Interviewer: The target is a DUF1844 domain-containing protein: MAESDAAHQAPAFPVTFSSFVISLGSSSLMLMGEKLDPQQQAVPVNLPQAKEIIDLLSVLEEKTKGNLTSEEQTVLRDMLYALRMKYVSLSSGK

The starting nanobody, numbered sequentially along its chain, is: EVQLQASGGGLVQPGGSLRLSCAASGIKYIILAMSWYRQAPGKQREVVATISFGGKTKYQDSVEGRFTISRDMAKNTVYLQMNSLKPEDTAVYFCNARVILRDIRDYWGQGTQVTVSS

Backbone model:
Amino acid sequence: MAESDAAHQAPAFPVTFSSFVISLGSSSLMLMGEKLDPQQQAVPVNLPQAKEIIDLLSVLEEKTKGNLTSEEQTVLRDMLYALRMKYVSLSSGK
Amino acid sequence: EVQLQASGGGLVQPGGSLRLSCAASGIKYIILAMSWYRQAPGKQREVVATISFGGKTKYQDSVEGRFTISRDMAKNTVYLQMNSLKPEDTAVYFCNARVILRDIRDYWGQGTQVTVSS
């Protein structure tokens, strides 16, 4: 089936601004101890790296101001909100 | 309001096939993963298959090669194609979506019964 097509990957994952934001934000969540799916192995928490990703997404928010669709704005805003809330929770010793 | 509607269960003979579907509504834009779980009588609910946001799939060892999870991103719908069914696959099957909605949350669909009997 799909594996016999090694020279061609089915594009099940669209490359868009939104998918990039979700992918990058997901990496930060994993570094903050979140499991993105139930079969994922937990990784050690690394707050400094997670913060770097949050900062990068914050830079992207600033640099893309006025140039995003409403869908793109919503994705970026919701992701940053979730990341910042998780980061604050962990940094406060919660 | 986020809702998951699972369907496609039924009674089949060993070696048969079923296709489950689970349509998500009320989820705006961020679905981190969708999964199928199952729970047989007297057992704990266990994950069977997962598809991540990026499209990567993972399977419980006992179903790998027989079950295939897939999705239609436009419809926010996930499917579980179950082939070569065995009596041990008998269970109530549940779909789950892990999403971001203010925080990370899990939403569960109603179960759909799959019965494999000779």

Designer: All structures and binding outcomes here are predictions, with no measurements behind them.

Interviewer: What does p.Gly54Asn/p.Ile100Leu do to the binder?

Designer: Gly54 grazes target Phe13, and Ile100 rests on target Met79 and Ala82. The pair is predicted to improve binding and becomes the current lead. Both new residues keep the same partners, so the contacts leave the gain unexplained.

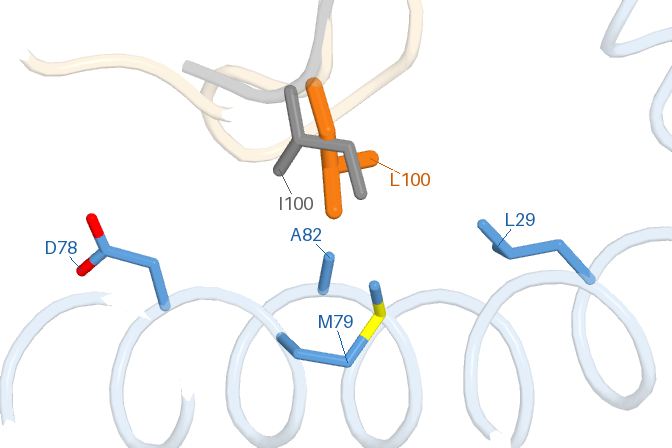
Binder p.Ile100Leu, old side chain gray and new orange, with target Leu29, Asp78, Met79 and Ala82 in blue. Only one of the repeated predictions is pictured each time, with dashes for its possible hydrogen bonds; the discussion ignores those that don't recur across predictions.

Interviewer: And p.Ile30Leu/p.Tyr59Phe?

Designer: Ile30, in CDR1, lies against target Ile22, Val75 and Met79, while Tyr59 skims target Gln39. The predicted effect is negative, so the current lead stands. Phe59 sits much as before, but Leu30 loses Met79, suggesting that shape matters on this hydrophobic patch.

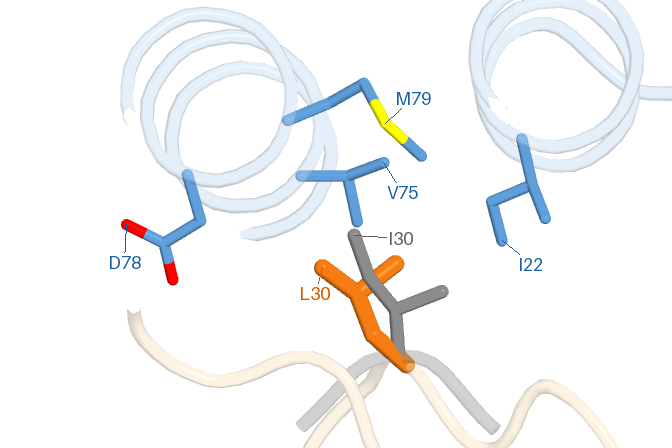
Binder p.Ile30Leu with target Ile22, Val75 and Met79.

Interviewer: What about p.Phe53Ser/p.Asn54Asp in CDR2?

Designer: Phe53 meets target Ile22 and Ser23, and Asn54 brushes target Phe13. This step is predicted to be neutral and is not kept. Both replacements touch the target only lightly, so the ring seems dispensable in this combination.

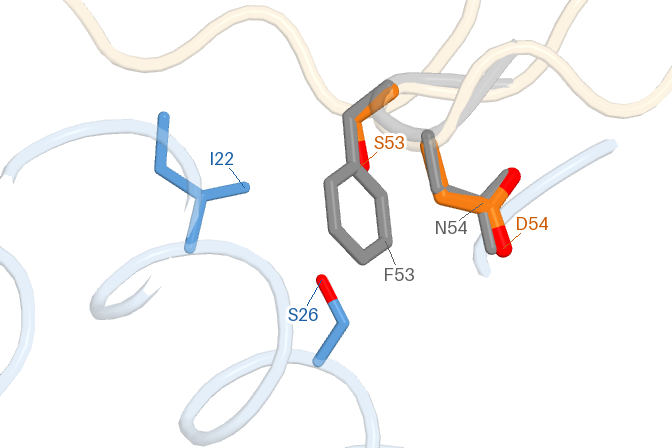
Binder p.Phe53Ser/p.Asn54Asp near target Ile22 and Ser26, with the old binder overlaid on the new pose.

Interviewer: How does p.Leu32Ile/p.Ile104Ser fare?

Designer: Leu32 lightly touches target Ile22, Ser26 and Leu36, and Ile104 leans on target Glu34. The calculation strongly disfavors the pair, which is dropped. No reliable bound structure emerges, so contacts cannot explain why.

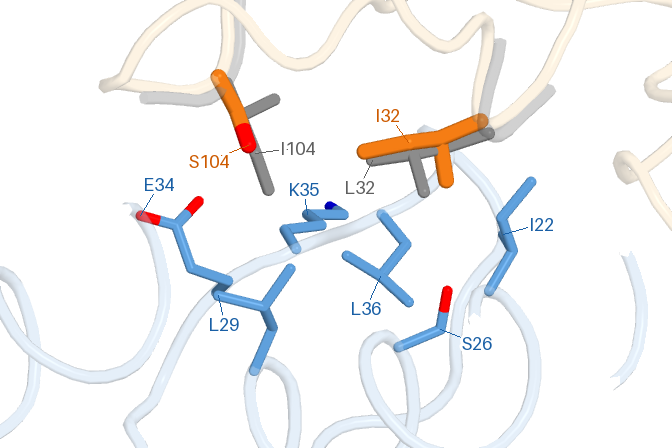
Binder p.Leu32Ile/p.Ile104Ser with target Ile22, Ser26, Glu34 and Leu36.

Interviewer: And p.Tyr29Pro/p.Lys56Ser?

Designer: Neither original residue makes a lasting target contact. The step is predicted to be beneficial and gives a new current lead. The replacements also stay off the interface, but binder Ala33 now touches target Asp37, and binder Ser52 hydrogen-bonds to it. An indirect effect on loop shape is plausible.

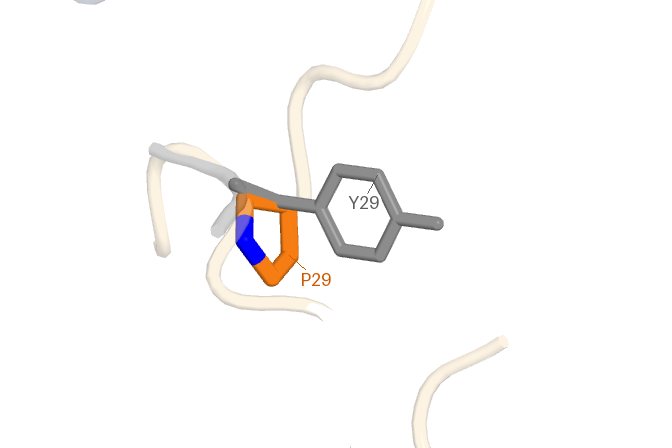
Binder p.Tyr29Pro, with no target residue near enough to draw.

Interviewer: What happens with p.Tyr59Val/p.Leu100Phe?

Designer: Tyr59 grazes target Gln39, and Leu100 sits among target Leu29, Met79 and Ala82. This is predicted to impair binding severely and is discarded. Val59 still grazes Gln39. Phe100 trades Leu29 for target Asp78, while binder Ile30 loses Met79, so the ring may crowd the patch.

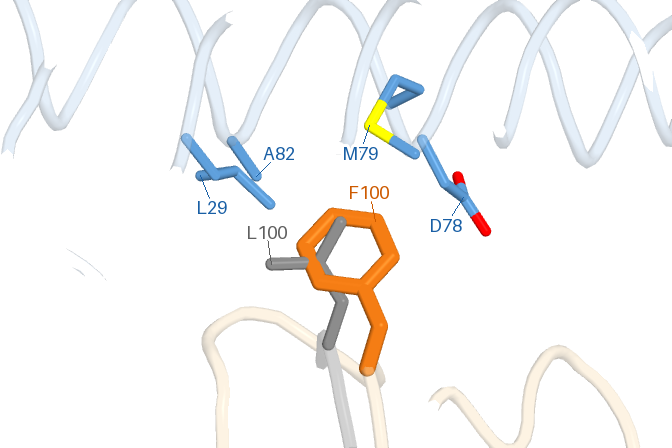
Binder p.Leu100Phe with target Leu29, Asp78, Met79 and Ala82.

Interviewer: And p.Ile30Phe/p.Asn54Gly?

Designer: Ile30 covers target Ile22, Val75 and Met79, and Asn54 now rests on target Phe13. The predicted effect is strongly negative, so neither stays. Phe30 misses Met79, Gly54 only brushes Phe13, and binder Ser52 loses its hydrogen bond. Either substitution could be responsible.

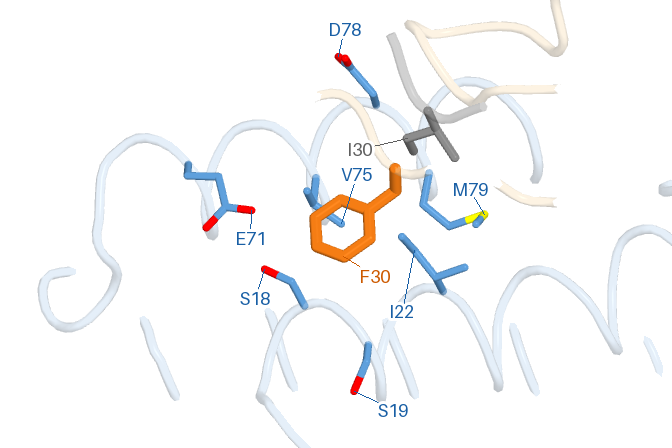
Binder p.Ile30Phe with target Ile22, Val75 and Met79.

Interviewer: What of p.Ser52Ile/p.Ile104Val?

Designer: Ser52 hydrogen-bonds to target Asp37, and Ile104 contacts target Glu34. The pair is predicted to be neutral, leaving the current lead unchanged. Ile52 reaches target Leu36 and Val104 adds target Leu29. That hydrophobic packing may offset hydrogen bonds lost at target Asp37 and Gln39.

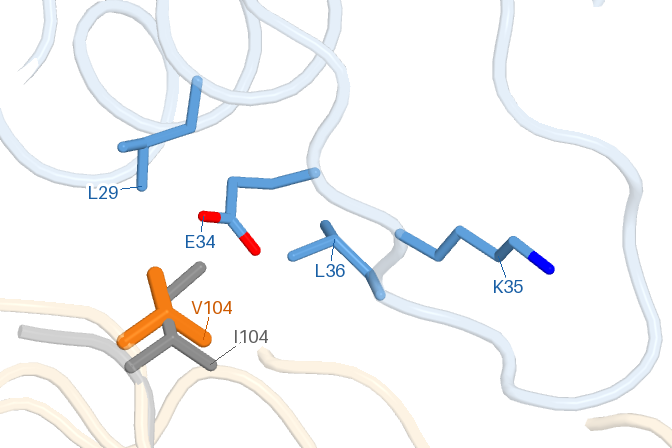
Binder p.Ile104Val with target Leu29, Glu34 and Leu36.

Interviewer: And p.Asn54Trp/p.Ile104Tyr?

Designer: The old residues contact target Phe13 and Glu34, respectively. The step is predicted to be highly deleterious and is set aside. Trp54 adds target Ser23, and Tyr104 meets target Leu36 and bonds to the target Lys35 backbone. However, binder Ile30 loses target Met79 and binder Ser52 loses target Asp37, suggesting that the bulk shifts the fit.

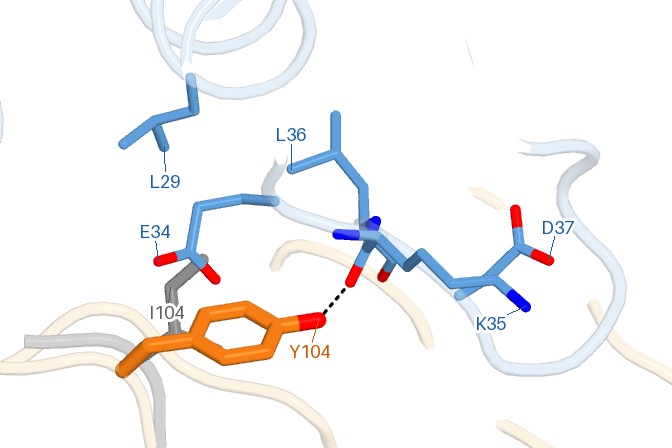
Binder p.Ile104Tyr with target Glu34, Lys35 and Leu36.

Interviewer: What does p.Phe53Ser/p.Asn54Asp/p.Ile104Ser give?

Designer: Phe53 spans target Phe13, Ile22, Ser23 and Ser26, Asn54 touches Phe13, and Ile104 meets target Glu34. The trio is predicted to diminish binding sharply and is rejected. Ser53 and Ser104 hydrogen-bond to target Ser26 and Glu34, respectively, while binder Arg102 leaves target Tyr81. The first two substitutions are neutral together in an earlier lead, so suspicion falls on Ser104.

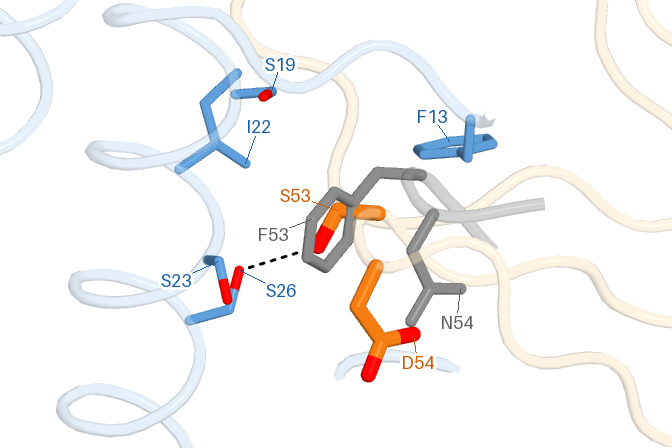
Binder p.Phe53Ser/p.Asn54Asp with target Phe13, Ile22, Ser23 and Ser26.

Interviewer: And p.Lys28Thr/p.Leu32Phe/p.Asn54Asp?

Designer: Lys28 has no stable target partner, Leu32 skims target Ser26 and Leu36, and Asn54 lies on target Phe13. This is predicted to boost binding and becomes the current lead. Thr28 stays clear and Asp54 only grazes Phe13, but Phe32 nestles against target Leu29, Leu36 and Met79. Bridging these hydrophobic residues may help, though no variant isolates that substitution.

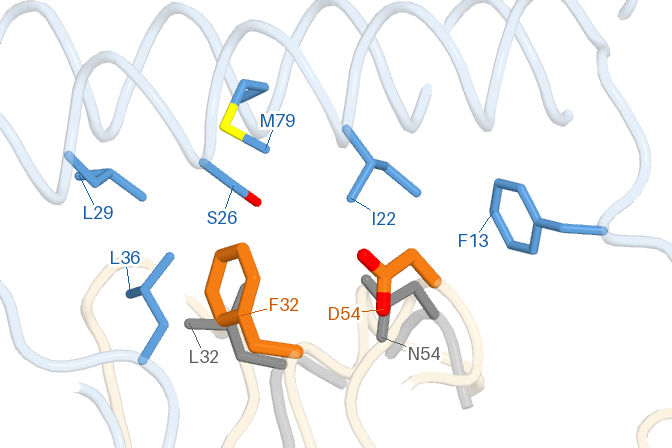
Binder p.Leu32Phe/p.Asn54Asp with target Phe13, Leu29, Leu36 and Met79.

Interviewer: How about p.Phe53Tyr/p.Leu100Ile?

Designer: Phe53 contacts target Phe13, Ser19 and Ile22, and Leu100 contacts target Met79 and Ala82. The pair is disfavored by the calculation and is not kept. Tyr53 exchanges Ser19 for target Ser23 and Ser26, Ile100 keeps both partners, and binder Ile104 loses target Leu36. Together with the first step, this hints at a preference for leucine at 100.

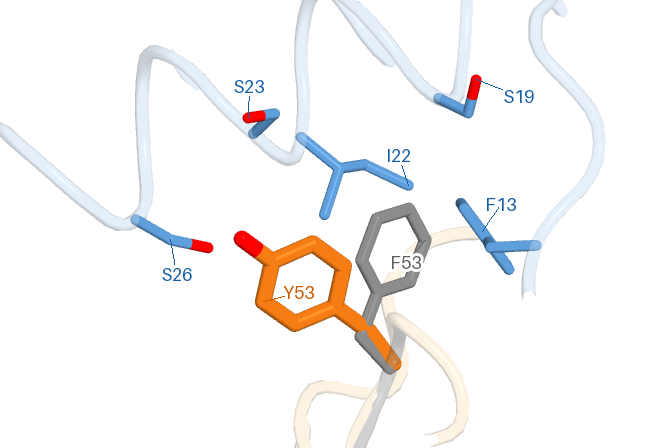
Binder p.Phe53Tyr with target Phe13, Ser19, Ile22, Ser23 and Ser26.

Interviewer: And p.Ile30Thr/p.Phe53Lys?

Designer: Ile30 engages target Ile22, Val75 and Met79, and Phe53 engages target Phe13, Ser19 and Ile22. The predicted effect is large and negative, so the current lead holds. Thr30 retains only Ile22, and Lys53 loses Ser19. Polar groups probably suit this largely nonpolar surface poorly.

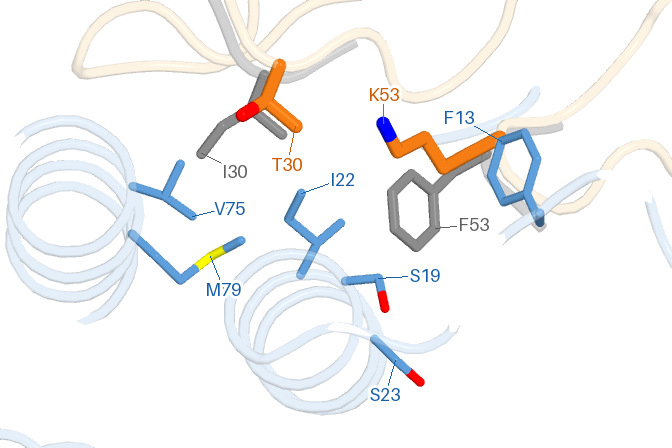
Binder p.Ile30Thr/p.Phe53Lys with target Phe13, Ile22, Val75 and Met79.

Interviewer: What comes of p.Asp54Phe/p.Lys58Tyr?

Designer: Asp54 brushes target Phe13, while Lys58 forms a salt bridge with target Asp37 and lies along target Gln39. The step is predicted to impair binding greatly and is dropped. Phe54 presses on target Phe13, Ile22 and Ser23, but binder Ile30 loses target Met79, as with Trp54. Tyr58 keeps only Gln39. Both the added bulk and the missing charge may contribute.

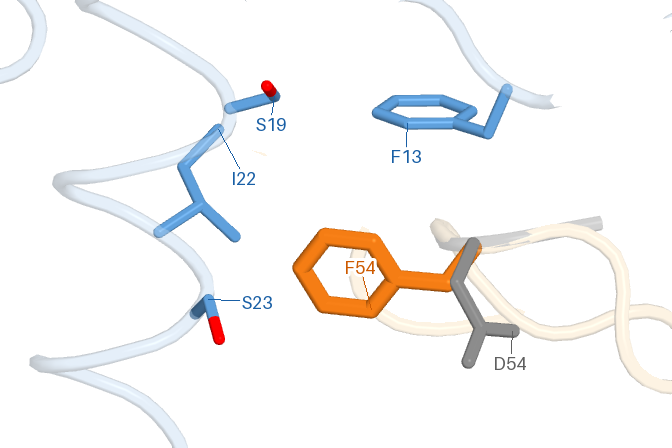
Binder p.Asp54Phe with target Phe13, Ile22 and Ser23.

Interviewer: And p.Thr57Val/p.Leu100Glu/p.Arg102Ile?

Designer: Thr57 lacks a consistent contact, Leu100 rests on target Met79 and Ala82, and Arg102 skims target Tyr81 and Ala82. The calculation heavily disfavors the set, so none is retained. Val57 and Ile102 have no steady partners, and Glu100 keeps only Ala82. A carboxylate is probably costly on this hydrophobic patch, near target Asp78.

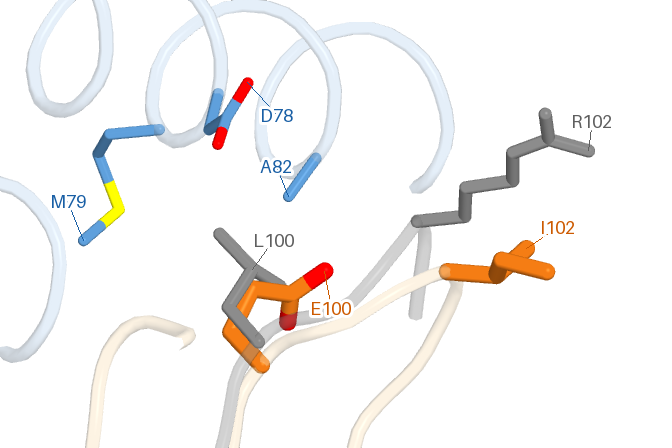
Binder p.Leu100Glu/p.Arg102Ile with target Asp78, Met79 and Ala82.

Interviewer: What about p.Lys58Thr/p.Ile104Asn?

Designer: Lys58 pairs with target Asp37 and touches target Gln39, while Ile104 lies against target Glu34 and Leu36. This is predicted to be strongly deleterious and is discarded. Thr58 keeps Gln39 but replaces the salt bridge with a hydrogen bond, and Asn104 makes no lasting contact. Either loss could matter.

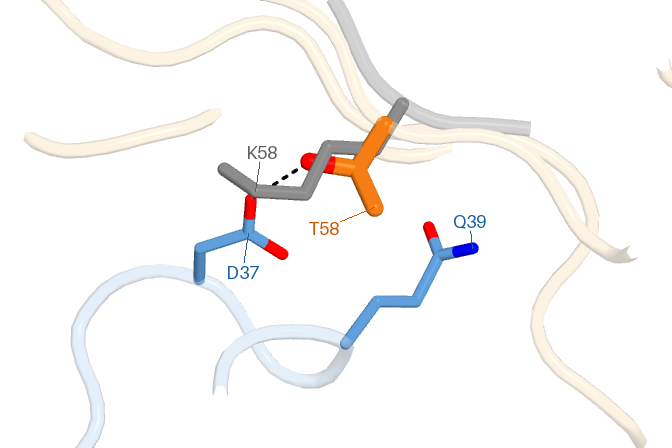
Binder p.Lys58Thr with target Asp37 and Gln39.

Interviewer: Which design comes out best?

Designer: The current lead, carrying p.Lys28Thr/p.Tyr29Pro/p.Leu32Phe/p.Gly54Asp/p.Lys56Ser/p.Ile100Leu, is predicted to bind far better than the start, with a confidently modelled interface. Its sequence is: EVQLQASGGGLVQPGGSLRLSCAASGITPIIFAMSWYRQAPGKQREVVATISFDGSTKYQDSVEGRFTISRDMAKNTVYLQMNSLKPEDTAVYFCNARVLLRDIRDYWGQGTQVTVSS

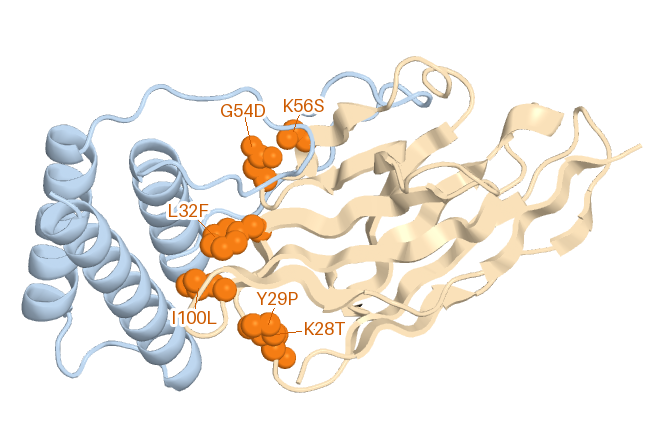
The final complex, target pale blue and binder pale orange, with side chains that differ from the start as orange spheres.

Interviewer: What does this target want from a binder?

Designer: The predictions favor closely fitted hydrophobic side chains against its helices: binder Ile30, Phe32 and Leu100 all converge on target Met79. Binder Phe53 covers target Phe13 and Ile22, though serine is tolerated there in one combination.

Along the target loop from Glu34 to Gln39, they favor a positive charge at binder 58 and a branched aliphatic residue such as isoleucine at 104, alongside hydrogen bonds from binder Thr50, Ser52 and Arg98.

They disfavor designs with large aromatics at binder 54, phenylalanine or glutamate at 100, polar residues at 104, or replacements for Ile30 that give up target Met79. Because the substitutions come in groups, each of these preferences remains an inference.